Researcher: What surface does this minibinder cover on its target, a ferredoxin from Halobacillus?

Target sequence: MPVTGSSPLLKKADLLKNCCQAYAYAVEVHQNNSRMAEEMCKSCAEVCRACAEDCLKLEQDSLSEDTYQMCLKYAEMCEKIMGFQTRSTRKEGKESI

Starting binder: GERIRIQIILFREFIEISRRALRMLYKMARYASDDEATEIRRIIRDMRRIIRSARSRLRALAKELASSGGSVPEGYEDMDEDEED

Computed backbone of the complex, before any changes:
């Protein structure tokens, strides 16, 4: 059974998994303090926001609104990580002066 | 210093929202046909694996912070299973 758009429930489940994986990668990149962390977190947030938009395009049911909000929350969390990276780098540079 | 505290907060938030996503997945499986439910349960298994890894990392960070004399962020809970019924 493919997880294509022929099953709205399966598609929603896959979207939640994609958001979860994206956020997990963003947290991992932050832990490694990678030079690529900011762009990786930005990409993860974009994935989650795309998943949220996909929820709106699927056949709507009683689970659609909560799924959409969860995808947005995952995106917000990815953006929060990105903010920590930026502030940490900026804080060290500015404070030294 | 405070880098470990930030990591603890991030893992806690990840676990919290991902457990909500798990509850949604279980609910989806209840509405699904037998074939759909089988695939949704595979997704649940993958999500539980990711959450379990995050909980292990959270515990290691909290332990490391406590042994260094730092204060553990308020609201930290020692959650020990993925299935909380």

Modeller: A largely helical face, running from target L9, L10 and L63 past Y23 and Y74 to I81 and F84. Two binder helices lie across it. All structures and effects here come from comparing computed models, not from measurement.

Researcher: The first candidate is I6V/F11M/E36V. In the parent, our best design so far, I6 touches target F84, F11 touches target V27, and E36 hydrogen-bonds to target S7. Does predicted binding drop?

Modeller: No, it holds steady, so the parent stays. V6 and V36 keep their neighbours, minus the hydrogen bond, while M11 only grazes the target. That bond seems dispensable.

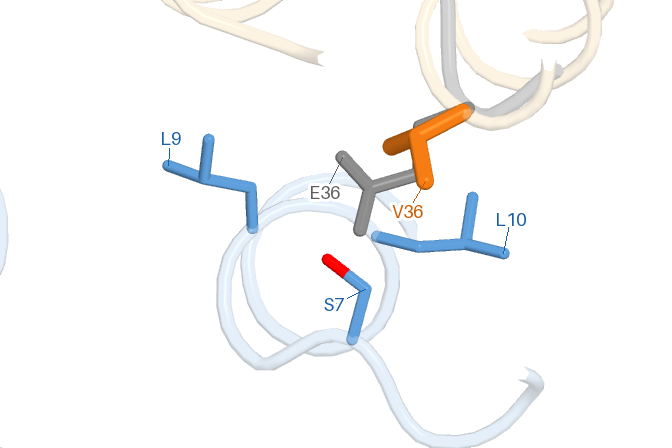
E36V beside target S7, L9 and L10, with the old side chain gray, the new one orange and target residues blue. Here and below, any dashes link polar atoms that lie close in one sampled model; the text counts only contacts that most of the models share.

Researcher: Binder A21 rests against target Y74. What does A21E do?

Modeller: Predicted binding is essentially unchanged. The glutamate reaches target L16 and hydrogen-bonds to Y74, but binder S18 loses its own bond to that tyrosine, perhaps an even trade.

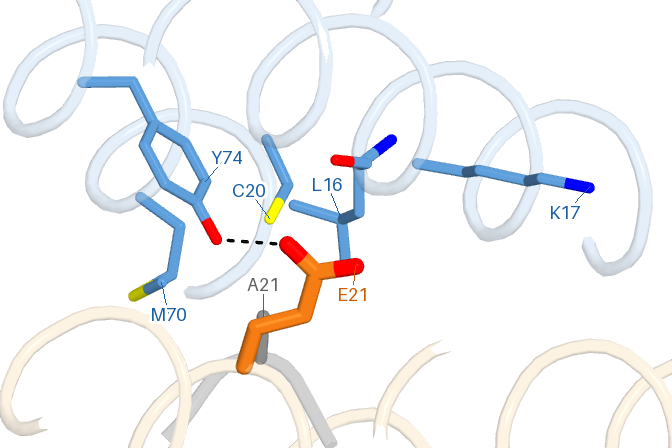
A21E among target L16, M70 and Y74.

Researcher: Binder E13 forms a salt bridge with target K80, M28 nestles among target L9, K12, A13 and L63, and M47 meets target C20. Is E13W/M28N/M47W a poorer binder?

Modeller: Yes, it is predicted to be far poorer. The binder cannot be placed reliably, so no new contacts explain why. Losing both the salt bridge and M28's nonpolar packing is a plausible cause.

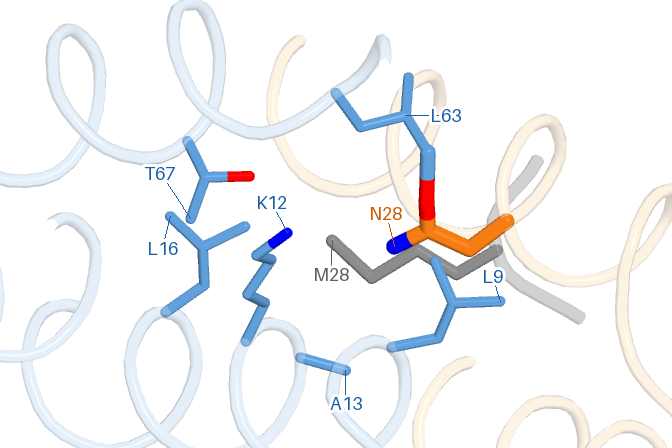
M28N with target L9, K12, A13 and L63.

Researcher: Is F14N/I17V/E36N stronger, weaker or unchanged? Binder F14 covers target C20, Y23 and A24, I17 meets target K73 and Y74, and E36 bonds to target S7.

Modeller: Unchanged, by prediction. N14 keeps only target Y23, V17 adds target M77, and N36 preserves the hydrogen bond. Small gains may offset the missing ring.

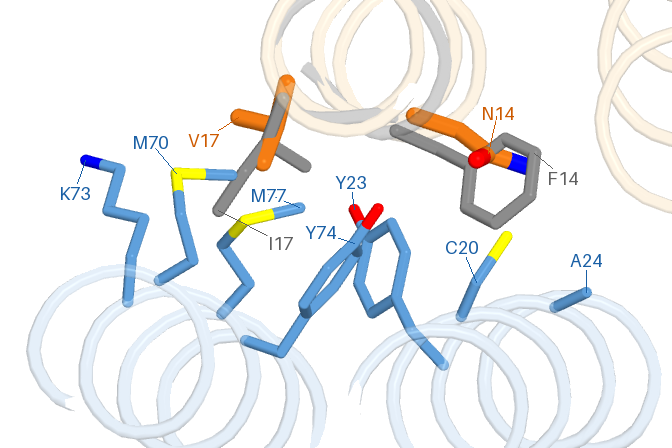
I17V and F14N near target Y23, K73, Y74 and M77.

Researcher: Take I17L alone, at that site against target K73 and Y74. Does binding drop?

Modeller: No, it stays level in the model. Leucine keeps both neighbours and adds target M70, suggesting that this site accepts various branched nonpolar side chains.

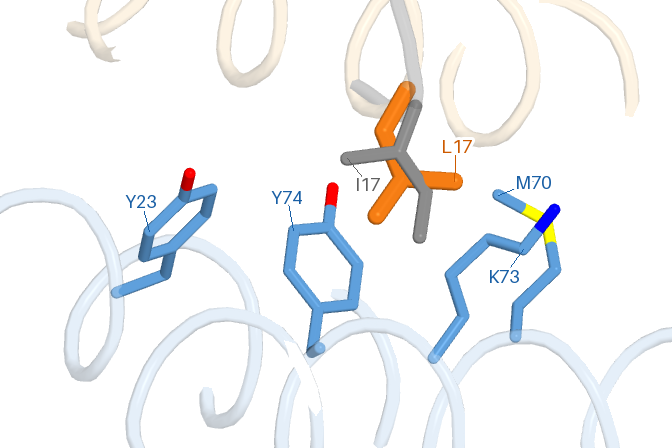
I17L beside target M70, K73 and Y74.

Researcher: What follows from L10M/M28A/M47W? Binder L10 touches target V27, H30, I81 and F84, M28 fills the patch around target L9, and M47 meets target C20.

Modeller: Predicted binding becomes much weaker. M10 keeps most of those neighbours, but A28 merely brushes target L9. W47 spreads onto target L16 and K17, while binder L25, I43 and D46 lose packing there. A cavity at 28, crowding at 47, or both could be responsible.

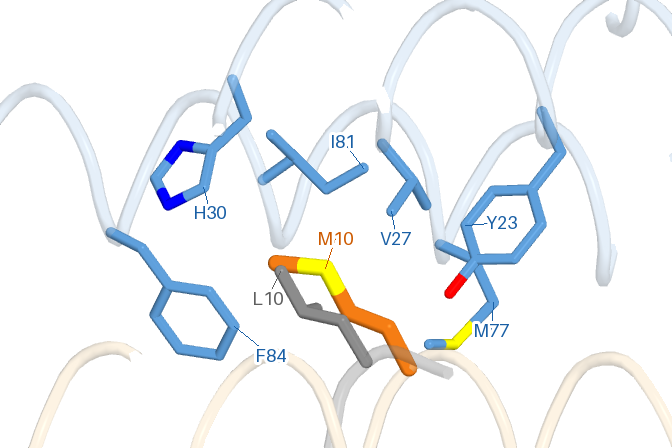
L10M among target Y23, V27, I81 and F84.

Researcher: Is M24Y/D35N/I40P poorer than the parent? Binder M24 lies against target L63, D66, T67 and M70, D35 has no stable partner, and I40 touches target L10.

Modeller: Yes, far poorer, as computed. Y24 retains only target D66 and M70. P40 still meets target L10, but proline lacks the backbone hydrogen a helix uses, so it may destabilize the second helix.

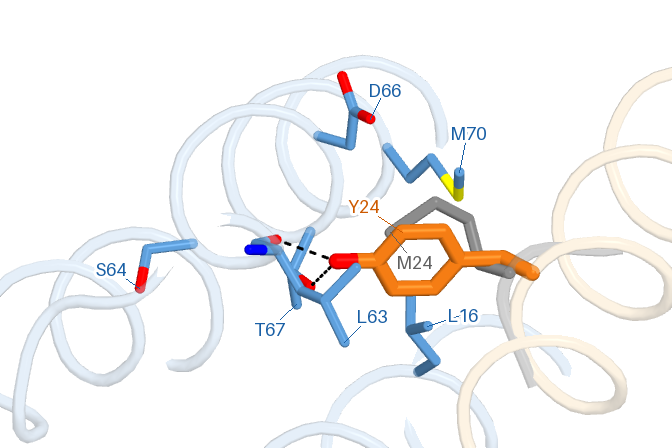
M24Y beside target L63, D66, T67 and M70.

Researcher: Binder I6 leans on target F84. Where does I6R fall: stronger, weaker or unchanged?

Modeller: Stronger in the prediction, and it becomes the parent. Arginine still touches F84, binder Q7 gains a hydrogen bond to the backbone of target V27, and binder I50 reaches target Q21. The benefit may be indirect, since R6 sits near the like charge of target R87.

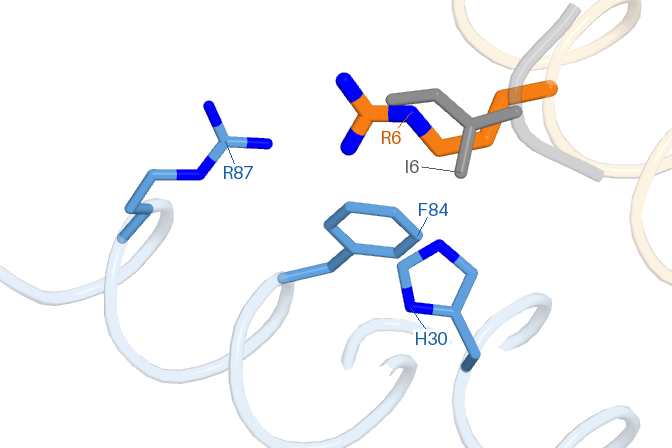
I6R near target H30, F84 and R87.

Researcher: Now R6 touches target F84, L10 touches target H30 and I81, and Y31 touches target L63. Does binding drop with R6F/L10V/Y31L?

Modeller: Yes, it is predicted to drop. F6 spreads over target H30, K80, I81 and F84, and V10 meets target Y23, V27 and I81. However, L31 makes only glancing contact and binder Q7 loses its backbone bond, which may outweigh the added packing.

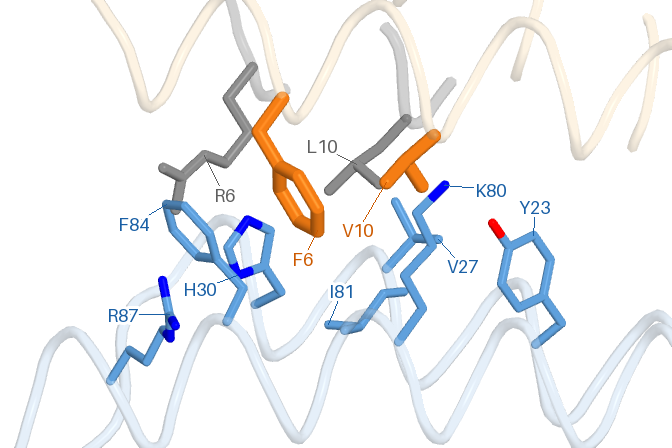
L10V and R6F among target Y23, H30, I81 and F84.

Researcher: What is the effect of L10V/I40A/D46Y? Binder L10 meets target H30 and I81, I40 meets target L9 and A13, and D46 pairs with the charge of target K17.

Modeller: Modelled binding weakens. V10 touches target V27, I81 and F84, A40 hardly reaches the target, and Y46 trades the salt bridge for a hydrogen bond to target Q21. The second helix probably loses some grip.

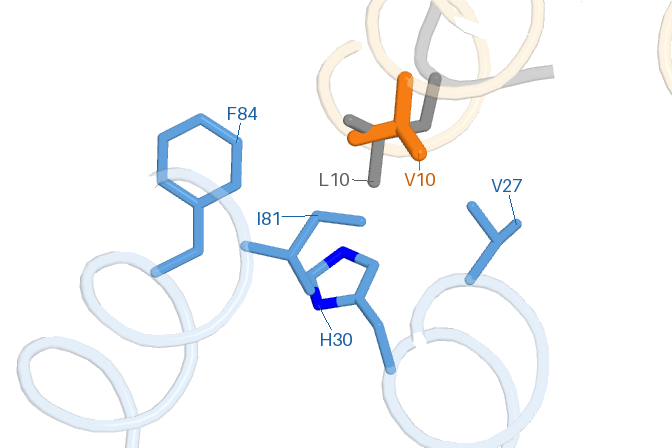
L10V with target V27, H30, I81 and F84.

Researcher: Is M24S/I43N/R57Y a poorer binder? M24 contacts target D66, T67 and M70, I43 contacts target A13, D14 and K17, and R57 bonds to target E28 and Q31.

Modeller: Yes, the prediction is much poorer. S24 and N43 hydrogen-bond to target D66 and D14 respectively, while Y57 loses the E28 salt bridge. The new bonds apparently cannot replace the lost nonpolar bulk and charge pairing.

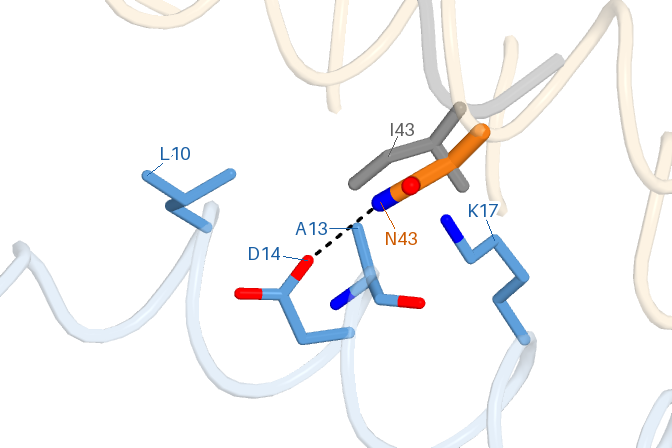
I43N beside target A13, D14 and K17.

Researcher: How would you class R3L/R6Q/K27L? Binder R3 skims target Q31, R6 meets target F84, and K27 lies along target L63.

Modeller: As a weaker predicted binder. L3 stays peripheral, Q6 keeps F84, and L27 scarcely reaches L63. Binder A21 also leaves target Y74. Each substitution removes a positive charge, but their effects cannot be separated.

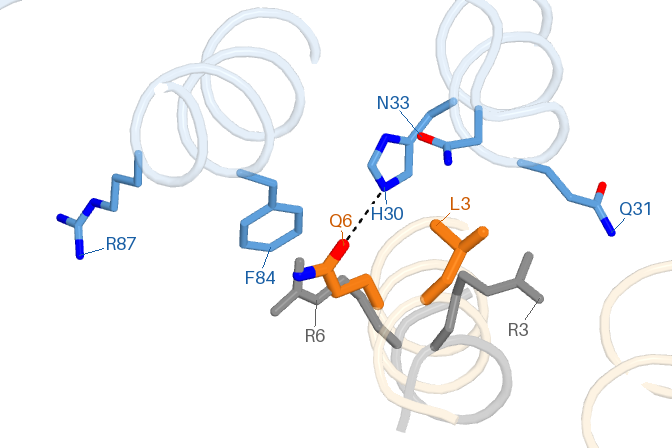
R6Q and R3L near target H30, Q31, N33 and F84.

Researcher: Binder I50 sits against target C20 and Q21. Does I50Y lower binding?

Modeller: Yes, computed binding falls, although tyrosine keeps both contacts and hydrogen-bonds to Q21. Binder I40 loses target L9, so the larger ring may shift the helix.

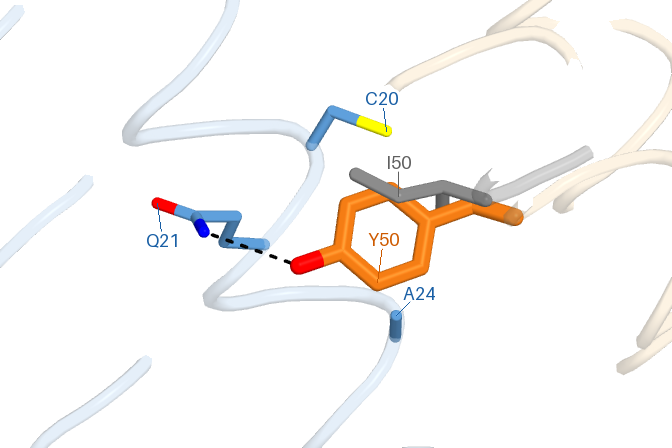
I50Y with target C20, Q21 and A24.

Researcher: What does I17L/D46Y/L61F do? Binder I17 touches target K73, Y74 and M77, D46 pairs with target K17, and L61 just reaches target Q31.

Modeller: Binding is expected to weaken. L17 swaps target M77 for M70, F61 settles against Q31, and Y46 again bonds to target Q21. Since I17L was neutral earlier, the lost salt bridge is a suspect, though not an isolated one.

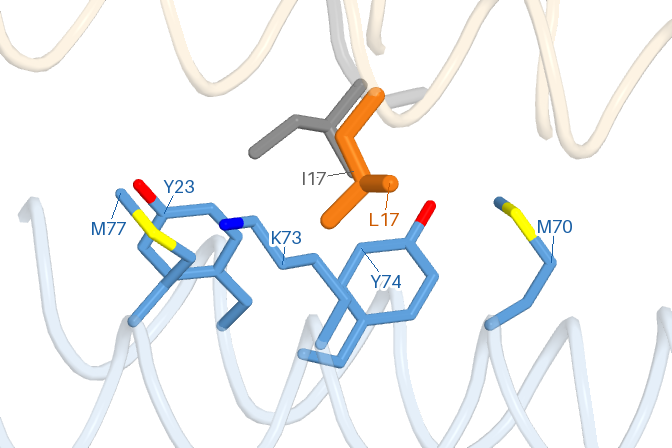
I17L among target M70, K73, Y74 and M77.

Researcher: Binder Q7 touches target Q31 and hydrogen-bonds to the backbone of target V27. Is Q7K poorer than the parent?

Modeller: Yes, poorer in the model. Lysine keeps Q31 but loses the bond, and binder A21, I40 and I43 also shed contacts. Together these losses may explain the decline.

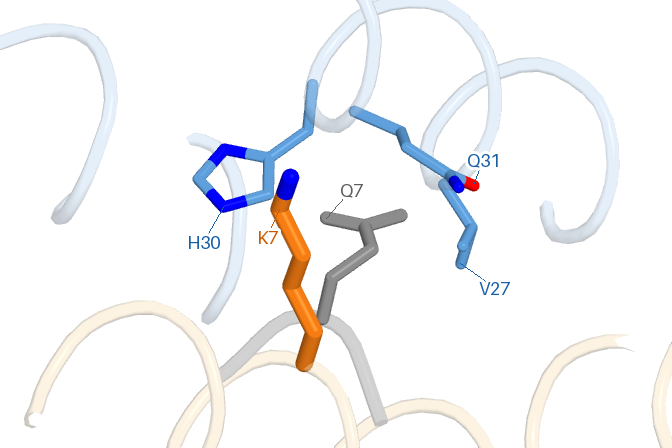
Q7K beside target V27, H30 and Q31.

Researcher: Is Q7K/S18N/L25V stronger, weaker or unchanged? Q7 has those same partners, S18 hydrogen-bonds to target Y74, and L25 touches target A13 and L16.

Modeller: Stronger by prediction, so all three are carried forward. K7 keeps Q31, V25 keeps both neighbours, and N18 now lies against Y74 as well as bonding to it. Binder F11, F14 and I17 gain target Q31, V27 and Y23 respectively, though some other contacts go. Because Q7K alone hurt, the gain probably depends on N18, V25 or the combination.

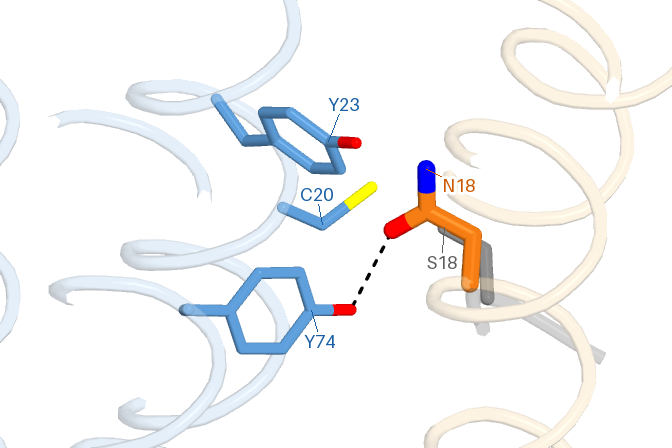
S18N with target C20, Y23 and Y74.

Researcher: Which design is best overall?

Modeller: The one carrying I6R/Q7K/S18N/L25V. It has a confidently modelled interface and is predicted to bind far better than the start.

Final binder: GERIRRKIILFREFIEINRRALRMVYKMARYASDDEATEIRRIIRDMRRIIRSARSRLRALAKELASSGGSVPEGYEDMDEDEED

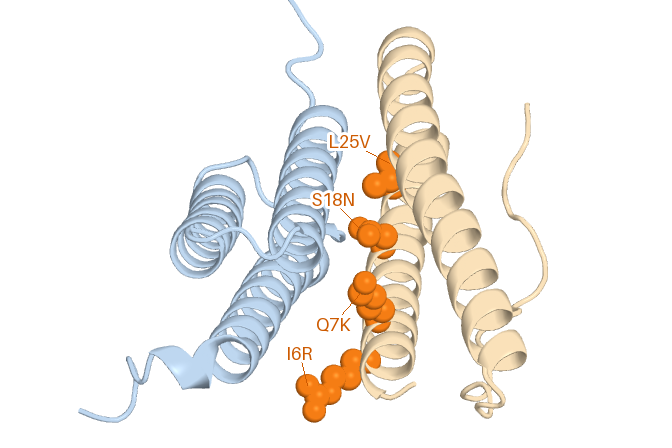
The final complex, with the target pale blue, the binder pale orange and the substituted side chains as orange spheres.

Researcher: So what does this target want from a binder?

Modeller: The predictions favor nonpolar side chains along both helices: binder L10 against target V27 and I81, a branched residue at 17 by target Y74, M24 by target M70, and M28, I40 and I43 around target A13. Alongside these, they favor a hydrogen-bonding residue at 18 for target Y74, arginine over isoleucine at 6, and acids at 13 and 46 facing target K80 and K17. Binder position 36 appears tolerant.

They disfavor small or polar replacements at binder 24, 28, 40 and 43, proline in the second helix, and large aromatics at 46, 47 and 50. Apart from position 50, those warnings rest on combined substitutions. New hydrogen bonds seem a poor exchange for existing packing or a salt bridge.